Side-chain swaps in a nanobody against a DUF86 domain-containing protein

The target is a DUF86 domain-containing protein from Actinomycetes.

Target sequence: MSRTEPELLRTALLHLDFIDEYASMDLEQSVVVDAIALRLAGMIDALSGLPAPVLDDLFGEDWSAMRGLRNRIAHGYHLVAPEVLRITVIEELPDVREIIESRLRTS

Starting nanobody, numbered sequentially along its chain: QVQLVESGGGLVQPGRSLRLSCAASGYRLFLNYMAWYRQAPGKQRELVASIISNGSTNYADSVKGRFTISRDNGKNTVYLQMNSLKPEDTAVYYCNVFDSDYWGQGTQVTVSS

Modelled complex:
Amino acid sequence: MSRTEPELLRTALLHLDFIDEYASMDLEQSVVVDAIALRLAGMIDALSGLPAPVLDDLFGEDWSAMRGLRNRIAHGYHLVAPEVLRITVIEELPDVREIIESRLRTS
Amino acid sequence: QVQLVESGGGLVQPGRSLRLSCAASGYRLFLNYMAWYRQAPGKQRELVASIISNGSTNYADSVKGRFTISRDNGKNTVYLQMNSLKPEDTAVYYCNVFDSDYWGQGTQVTVSS
């Protein structure tokens, strides 16, 4: 089934909404961090359905870092330092959300 | 125009030190995790050390106590101080951000008599 750009963007926002919910929990608990990692992978997988020109317009070179994060989660997220995931949630995801929301407002 | 520029490699005798530098440009996000990898001939690239923006570090067992990763706040530069070098440290060293698909040329480190 071919998914439209708005459908993919809204799916990514759904995963971000779950991350926001989990981030209000105790981030020192490994089960909370694991749930966040799963949702991060889901968000990136949804975004990966977008055409390359759209991804380049939205994220530029940061898209390759997002793919890198997805790969670490898929192949060994239990080996990813939990602090990296916590800092990503705090420092990076608000900007990612704004990029996606802005795209939906103008599309 | 992501650029990862590694430098500081060379040929040194066992027991000596080298300091590697890597400048990362072109990223707007996801610079909170930077790492050094190495690849010896015929082997897969392996993680050597990593550092996150809060200063926390992690090391491969084979380099613990000998190598130190550090970063320059706000300059997207990561360093690897390599002390007590051994022949098994011989490899091309690469830096990377979040295991991204972008890789630089690397810098050759050769440890031999």

All structures and binding outcomes here are computed predictions, and none has been measured.

What does Ile52Val do in the binder's CDR2? The starting design has no reliable placement on the target, so Ile52 has no known partners. The predicted effect is neutral, and the swap is dropped. The valine design cannot be placed reliably either.

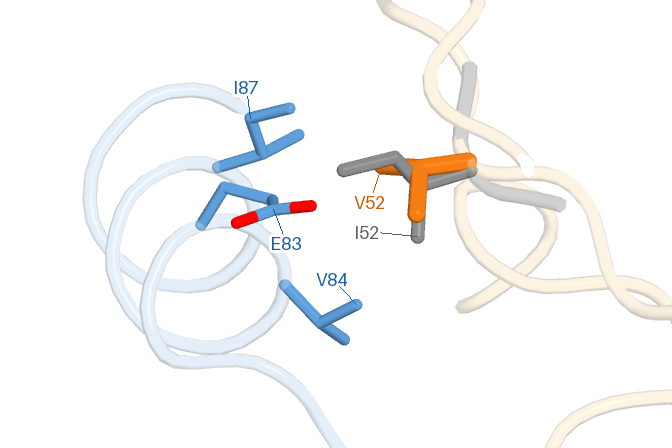
Ile52Val, with the old side chain in gray, the new one in orange, and target residues Glu83, Val84 and Ile87 in blue. The close-ups each come from a single predicted structure, whose polar contacts are dashed; the text counts only contacts that most of the models share.

What about Asn32Asp, which adds a negative charge in CDR1? Asn32 likewise has no contacts that can be trusted. This design scores below the start and is set aside. Its position on the target remains uncertain, so contacts cannot explain the loss.

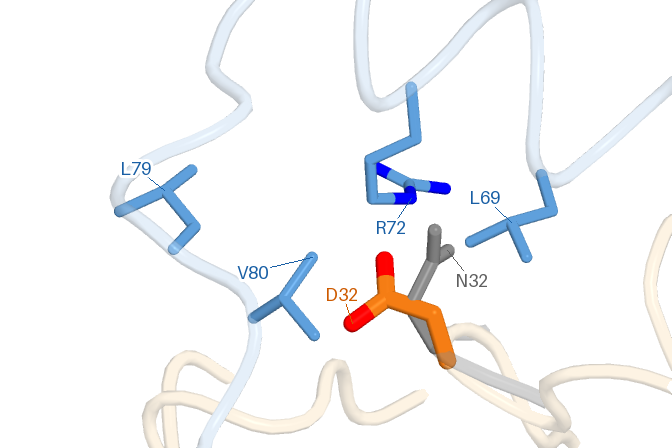
Asn32Asp near target Leu69, Arg72, Leu79 and Val80, with the old binder laid onto the new pose.

How does Phe98Met fare in CDR3? The partners of Phe98 are also unknown. The design is predicted to bind better and becomes the best design so far. It now settles on the target, with Met98 against target Ala65, Leu69 and Val84 and a hydrogen bond joining its backbone to that of Leu69. Flexible methionine probably fits this hydrophobic patch more easily than a rigid ring.

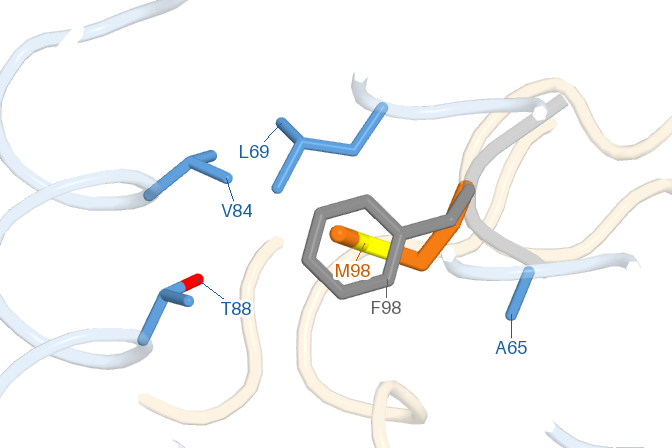
Phe98Met beside target Ala65, Leu69, Val84 and Thr88.

What follows from Tyr102Ser, further along CDR3? Tyr102 makes no consistent contact with the target. The predicted effect is positive, and the swap is carried forward. Ser102 hydrogen-bonds to target Ser64, although binder Tyr33 loses its hydrogen bond to target Arg72. A small polar group may suit this polar spot better than a bulky ring.

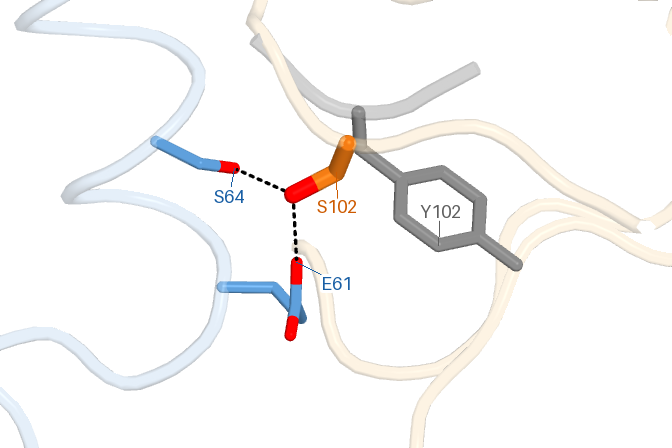
Tyr102Ser with target Glu61 and Ser64.

Does lengthening a CDR3 acid with Asp99Glu matter? Asp99 lies against target Arg72 and forms a salt bridge with it. The design scores about level with the best design so far, so Asp99 stays. Glutamate makes the same contacts, suggesting that either length can bring the charge to the arginine.

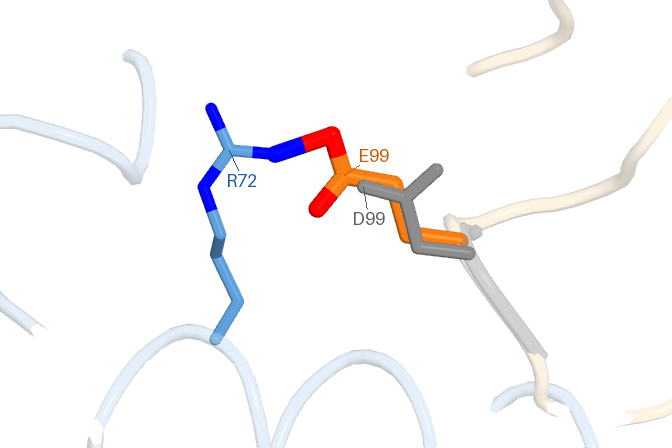
Asp99Glu next to target Arg72.

What happens with Leu31Thr/Asn32Ser in CDR1? Leu31 only grazes target Glu92, while Asn32 rests on target Val84 and Ile87 and hydrogen-bonds to Thr88 and Glu92. The pair scores far above the best design so far, and both swaps are kept. The Thr31 backbone hydrogen-bonds to target Glu92, and Ser32 retains only Ile87. Elsewhere, binder Tyr27 gains a hydrogen bond to target Ser64, binder Leu29 reaches Glu92, binder Phe30 trades packing against Glu92 for Leu69, and binder Asn54 leaves Ile87. Smaller side chains may let the loop seat more closely, though neither swap can be credited alone.

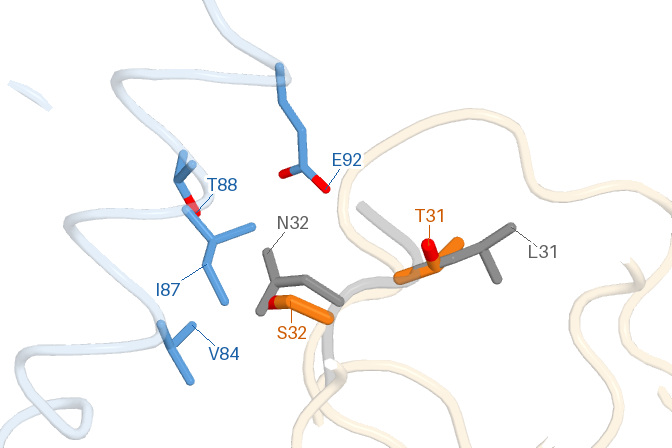
Leu31Thr/Asn32Ser with target Val84, Ile87, Thr88 and Glu92.

How does the same loop respond to Leu29Val/Phe30Ile? Leu29 touches target Asp62, Glu92 and Asp95, and Phe30 nestles among target Ala65, Met66, Leu69, Thr88 and Val96. The design is predicted to bind far worse. Val29 keeps leucine's partners, but Ile30 packs against only Ala65 and Met66, and its backbone hydrogen bond moves from target Glu92 to Asp62. Losing the ring's broad hydrophobic contact is a likely cause, though the swaps are not separated.

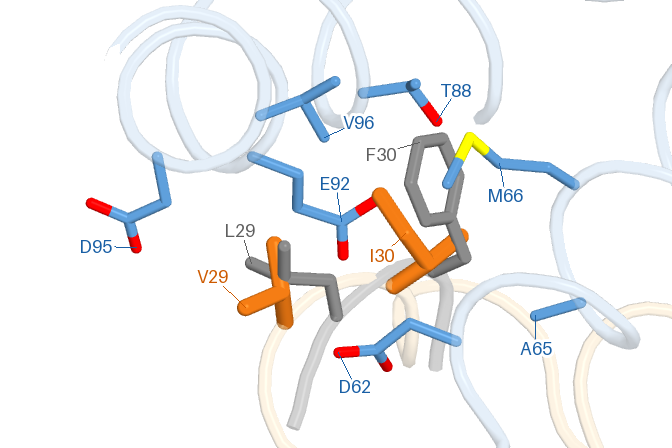
Leu29Val/Phe30Ile among target Asp62, Ala65, Met66, Thr88, Glu92, Asp95 and Val96.

What comes of Ser53Val/Met98Thr, spanning CDR2 and CDR3? Ser53 hardly reaches target Ile87, while Met98 covers target Ala65, Leu69 and Val84. The predicted effect is strongly negative. Val53 now leans on Ile87, but Thr98 loses Val84. Threonine may be too short and polar for the patch, although Val53 could share the blame.

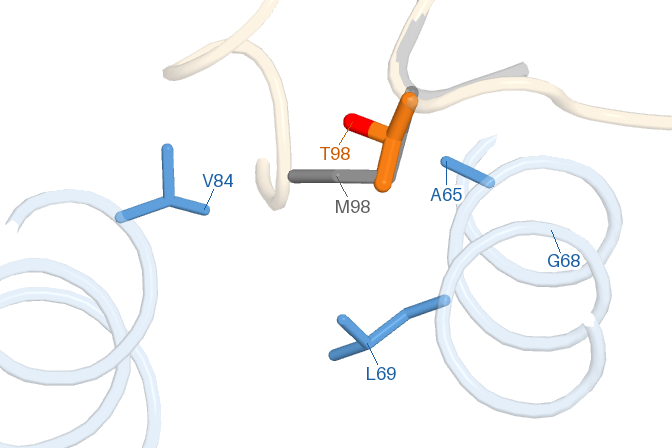
Met98Thr with target Ala65, Gly68, Leu69 and Val84.

And what of Met98Ser alone? It replaces the side chain spanning target Ala65, Leu69 and Val84. This scores far below the best design so far. Ser98 touches only Ala65, hydrogen-bonding to its backbone, and binder Tyr27 loses its bond to target Ser64. The new polar contact apparently cannot repay the lost hydrophobic packing.

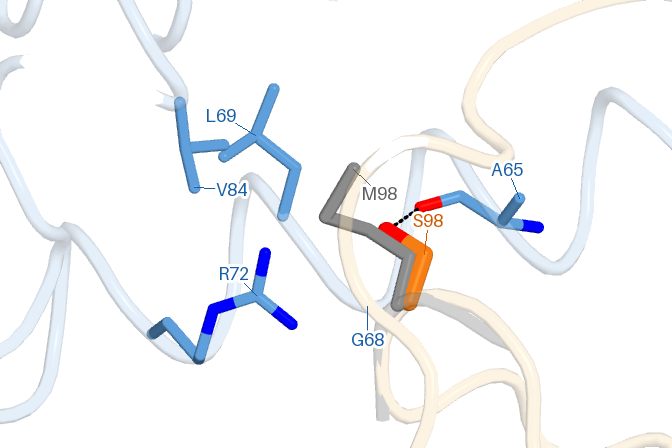
Met98Ser with target Ala65, Gly68, Leu69, Arg72 and Val84.

What does Val97Leu do at the start of CDR3? Val97 only brushes target Ala65. The design is predicted to bind much worse. Leu97 makes the same faint contact, so the interface contacts do not explain the result. One possibility is that this position supports the loop's shape.

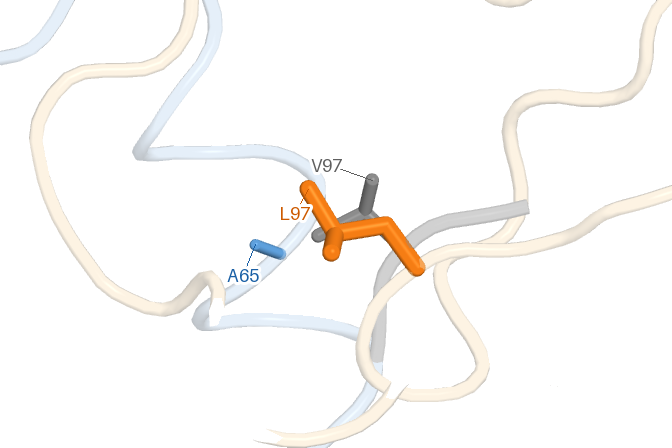
Val97Leu near target Ala65.

What if Met98Phe brings the original ring into the current design? Met98 sits against target Ala65, Leu69 and Val84. The predicted effect is large and negative. Phe98 touches the same residues, but binder Tyr27, Leu29 and Phe30 lose their contacts with target Ser64, Glu92 and Leu69, respectively. The bulkier ring may keep CDR1 from seating fully.

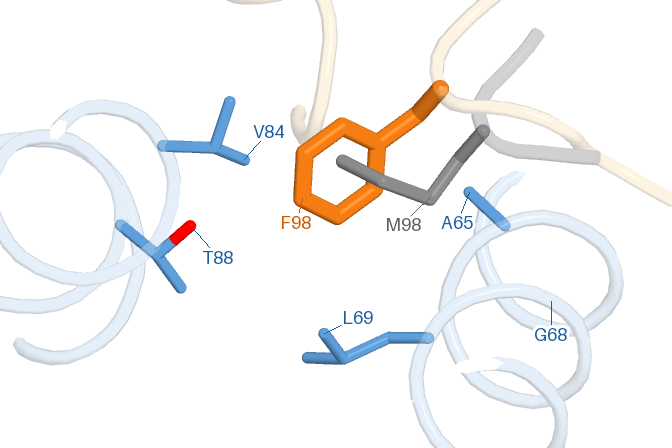
Met98Phe among target Ala65, Gly68, Leu69, Val84 and Thr88.

How does that ring fare alongside a CDR1 swap, in Arg28Thr/Met98Phe? Arg28 hydrogen-bonds to target Asp62 through its backbone, and Met98 occupies its hydrophobic patch. The design scores far below the best design so far. Thr28 adds a hydrogen bond to Asp62, but Phe98 misses target Leu69, and binder Tyr27, Leu29 and Ser32 lose contacts. Given its effect alone, the ring could account for the drop, leaving the role of Thr28 unclear.

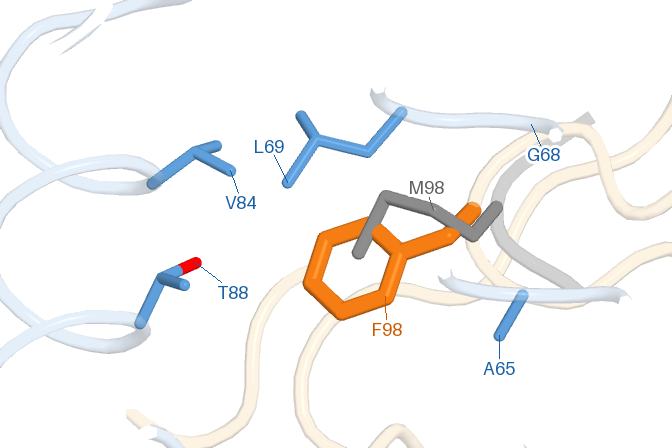
Met98Phe in the paired design, with target Ala65, Gly68, Leu69, Val84 and Thr88.

What happens when Tyr27His/Tyr33His puts smaller rings in CDR1? Tyr27 lies against target Glu61 and Ala65 and hydrogen-bonds to Ser64, while Tyr33 rests on target Arg72. The pair is predicted to bind far worse. His27 keeps only Glu61, bonding to its backbone, and His33 just skims target Arg72 and Val84. Histidine probably lacks the reach needed at one or both positions.

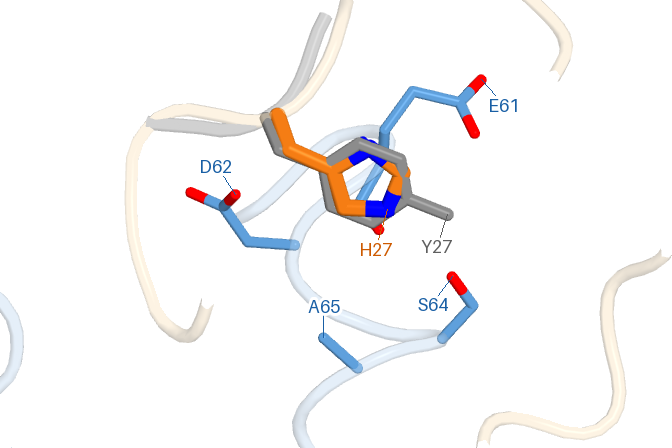
Tyr27His with target Glu61, Asp62, Ser64 and Ala65.

Where does Asn54Asp/Met98Gly lead? Asn54 in CDR2 scarcely meets target Glu83, and Met98 contacts target Ala65, Leu69 and Val84. The predicted effect is strongly negative, and the binder no longer has a reliable placement. Removing the methionine side chain is a plausible cause, though an acid near Glu83 might also be repelled.

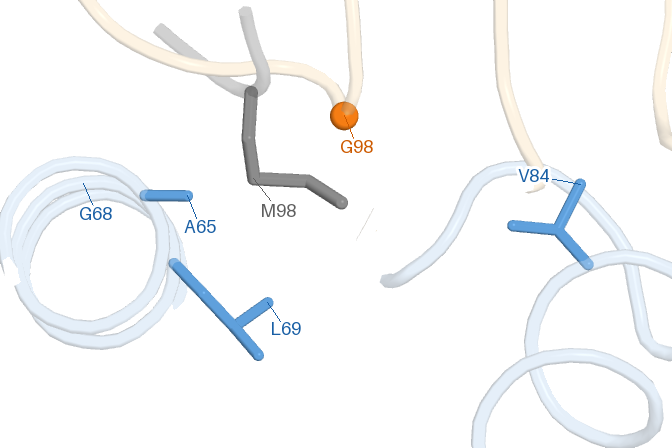
Met98Gly with target Ala65, Gly68, Leu69 and Val84.

How does Met98Leu, a swap between hydrophobic residues of similar size, compare? Methionine reaches target Ala65, Leu69 and Val84. The leucine design scores far below the best design so far. Leu98 keeps Ala65 and Leu69 but misses Val84, and binder Phe30 comes away from Leu69. This suggests that methionine's long, unbranched shape matters as well as its hydrophobicity.

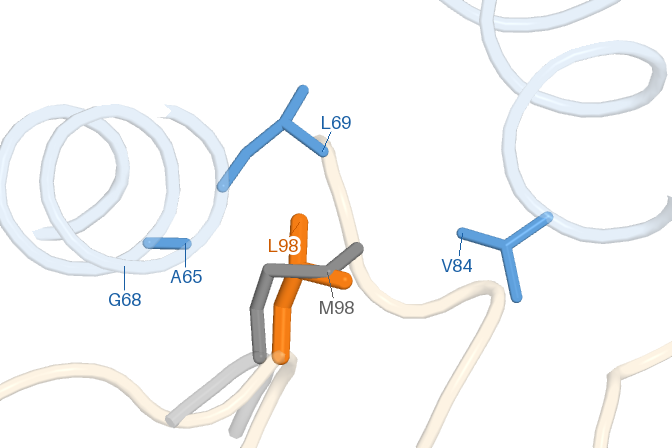
Met98Leu beside target Ala65, Gly68, Leu69 and Val84.

What does Ile52Thr do in CDR2? In the best design so far, Ile52 presses against target Val84. The design is predicted to bind much worse. Thr52 hardly reaches Val84, and CDR1 contacts shift, with binder Tyr27 losing target Ser64 and binder Phe30 losing target Thr88. A polar side chain probably makes a poor partner for Val84. The earlier neutral valine swap says little about size, since that design had no settled placement.

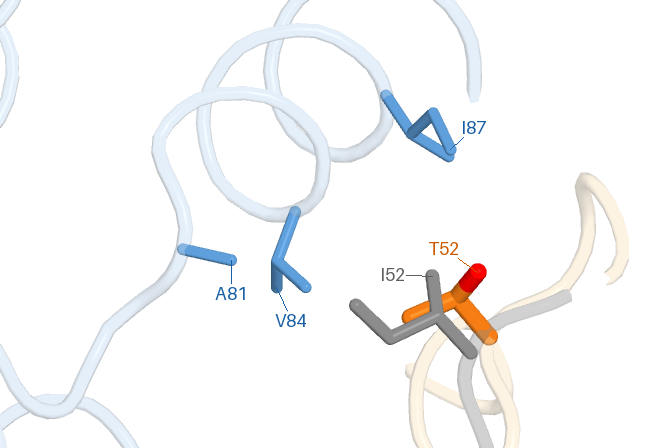
Ile52Thr near target Ala81, Val84 and Ile87.

Does moving a side-chain branch with Leu29Ile make a difference? Leu29 in CDR1 touches target Asp62, Glu92 and Asp95, and its backbone bonds to Asp62. The predicted effect is negative. Ile29 keeps all this and adds target Val96, but binder Phe30 and Met98 both lose target Leu69, and the Phe30 backbone bond switches from Glu92 to Asp62. Branching next to the backbone, which valine shares, may displace the neighboring ring.

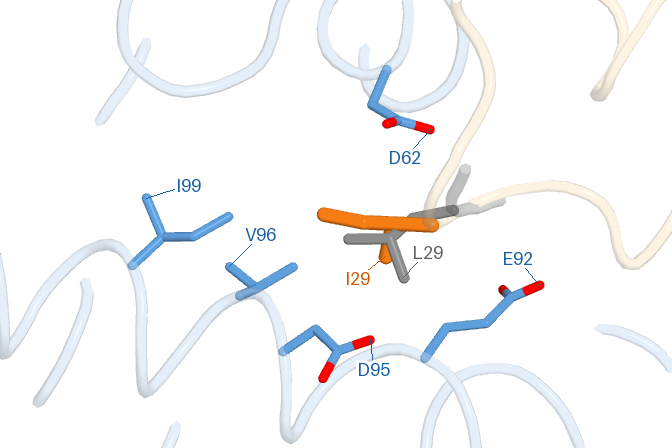
Leu29Ile with target Asp62, Glu92, Asp95, Val96 and Ile99.

What about Tyr33Pro at the end of CDR1? The Tyr33 ring lies against target Arg72. This design scores far below the best design so far and cannot be placed with confidence. Proline removes the aromatic surface and constrains the backbone, and either change could be responsible.

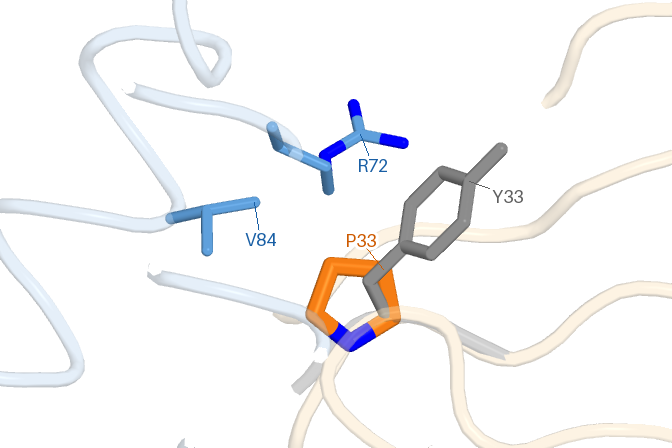
Tyr33Pro near target Arg72 and Val84, with the variant laid onto the earlier design's pose.

How does Asp101Ile play out in CDR3? Asp101 forms a salt bridge with target Arg67. The design is predicted to bind far worse. Ile101 rests against target Ser64 and Arg67, and both its backbone and binder Ser100 hydrogen-bond to Ser64, while binder Tyr27 loses its bond there. The added contacts apparently do not replace the charge pairing.

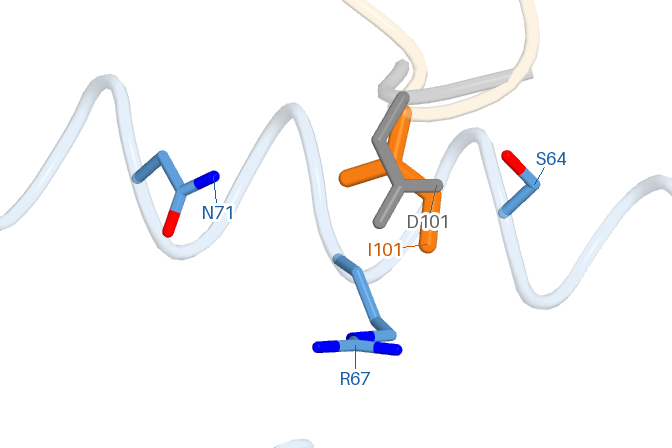
Asp101Ile with target Ser64, Arg67 and Asn71.

The best design overall carries Leu31Thr/Asn32Ser/Phe98Met/Tyr102Ser. It is predicted to bind far better than the start, with a confidently modelled interface.

Final sequence: QVQLVESGGGLVQPGRSLRLSCAASGYRLFTSYMAWYRQAPGKQRELVASIISNGSTNYADSVKGRFTISRDNGKNTVYLQMNSLKPEDTAVYYCNVMDSDSWGQGTQVTVSS

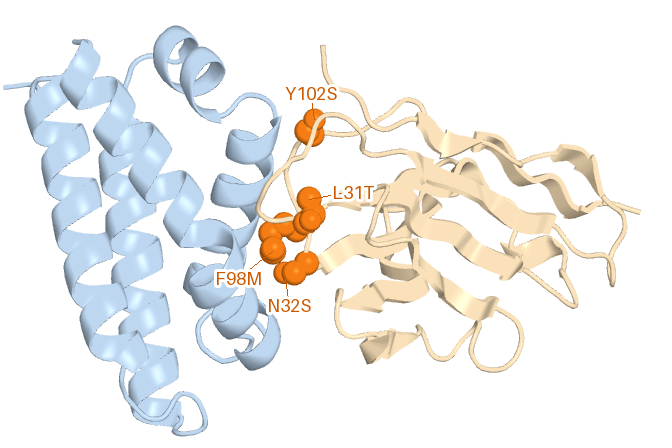
The whole final complex, with the target in pale blue, the binder in pale orange and the side chains that differ from the start as orange spheres.

The predictions favor a binder that covers the hydrophobic patch on the target's helices with closely fitting side chains. On the binder, that means a phenylalanine ring at 30 and a flexible methionine at 98, which share target Ala65 and Leu69, plus hydrophobic Ile52 against target Val84.

Around this patch, they favor binder acids at 99 and 101 facing target Arg72 and Arg67, with either acid serving at 99. They also favor binder tyrosines at 27 and 33, leucine at 29, and the small polar pair Thr31 and Ser32, in a loop whose backbone bonds to target Asp62 and Glu92. Serine suits binder position 102, where it hydrogen-bonds to target Glu61 in the final model.

The predictions argue against shorter, branched or aromatic replacements for binder Met98, branching next to the backbone at 29 and probably 30, proline at 33, threonine at 52, leucine at 97 and a hydrophobic residue in place of the acid at 101.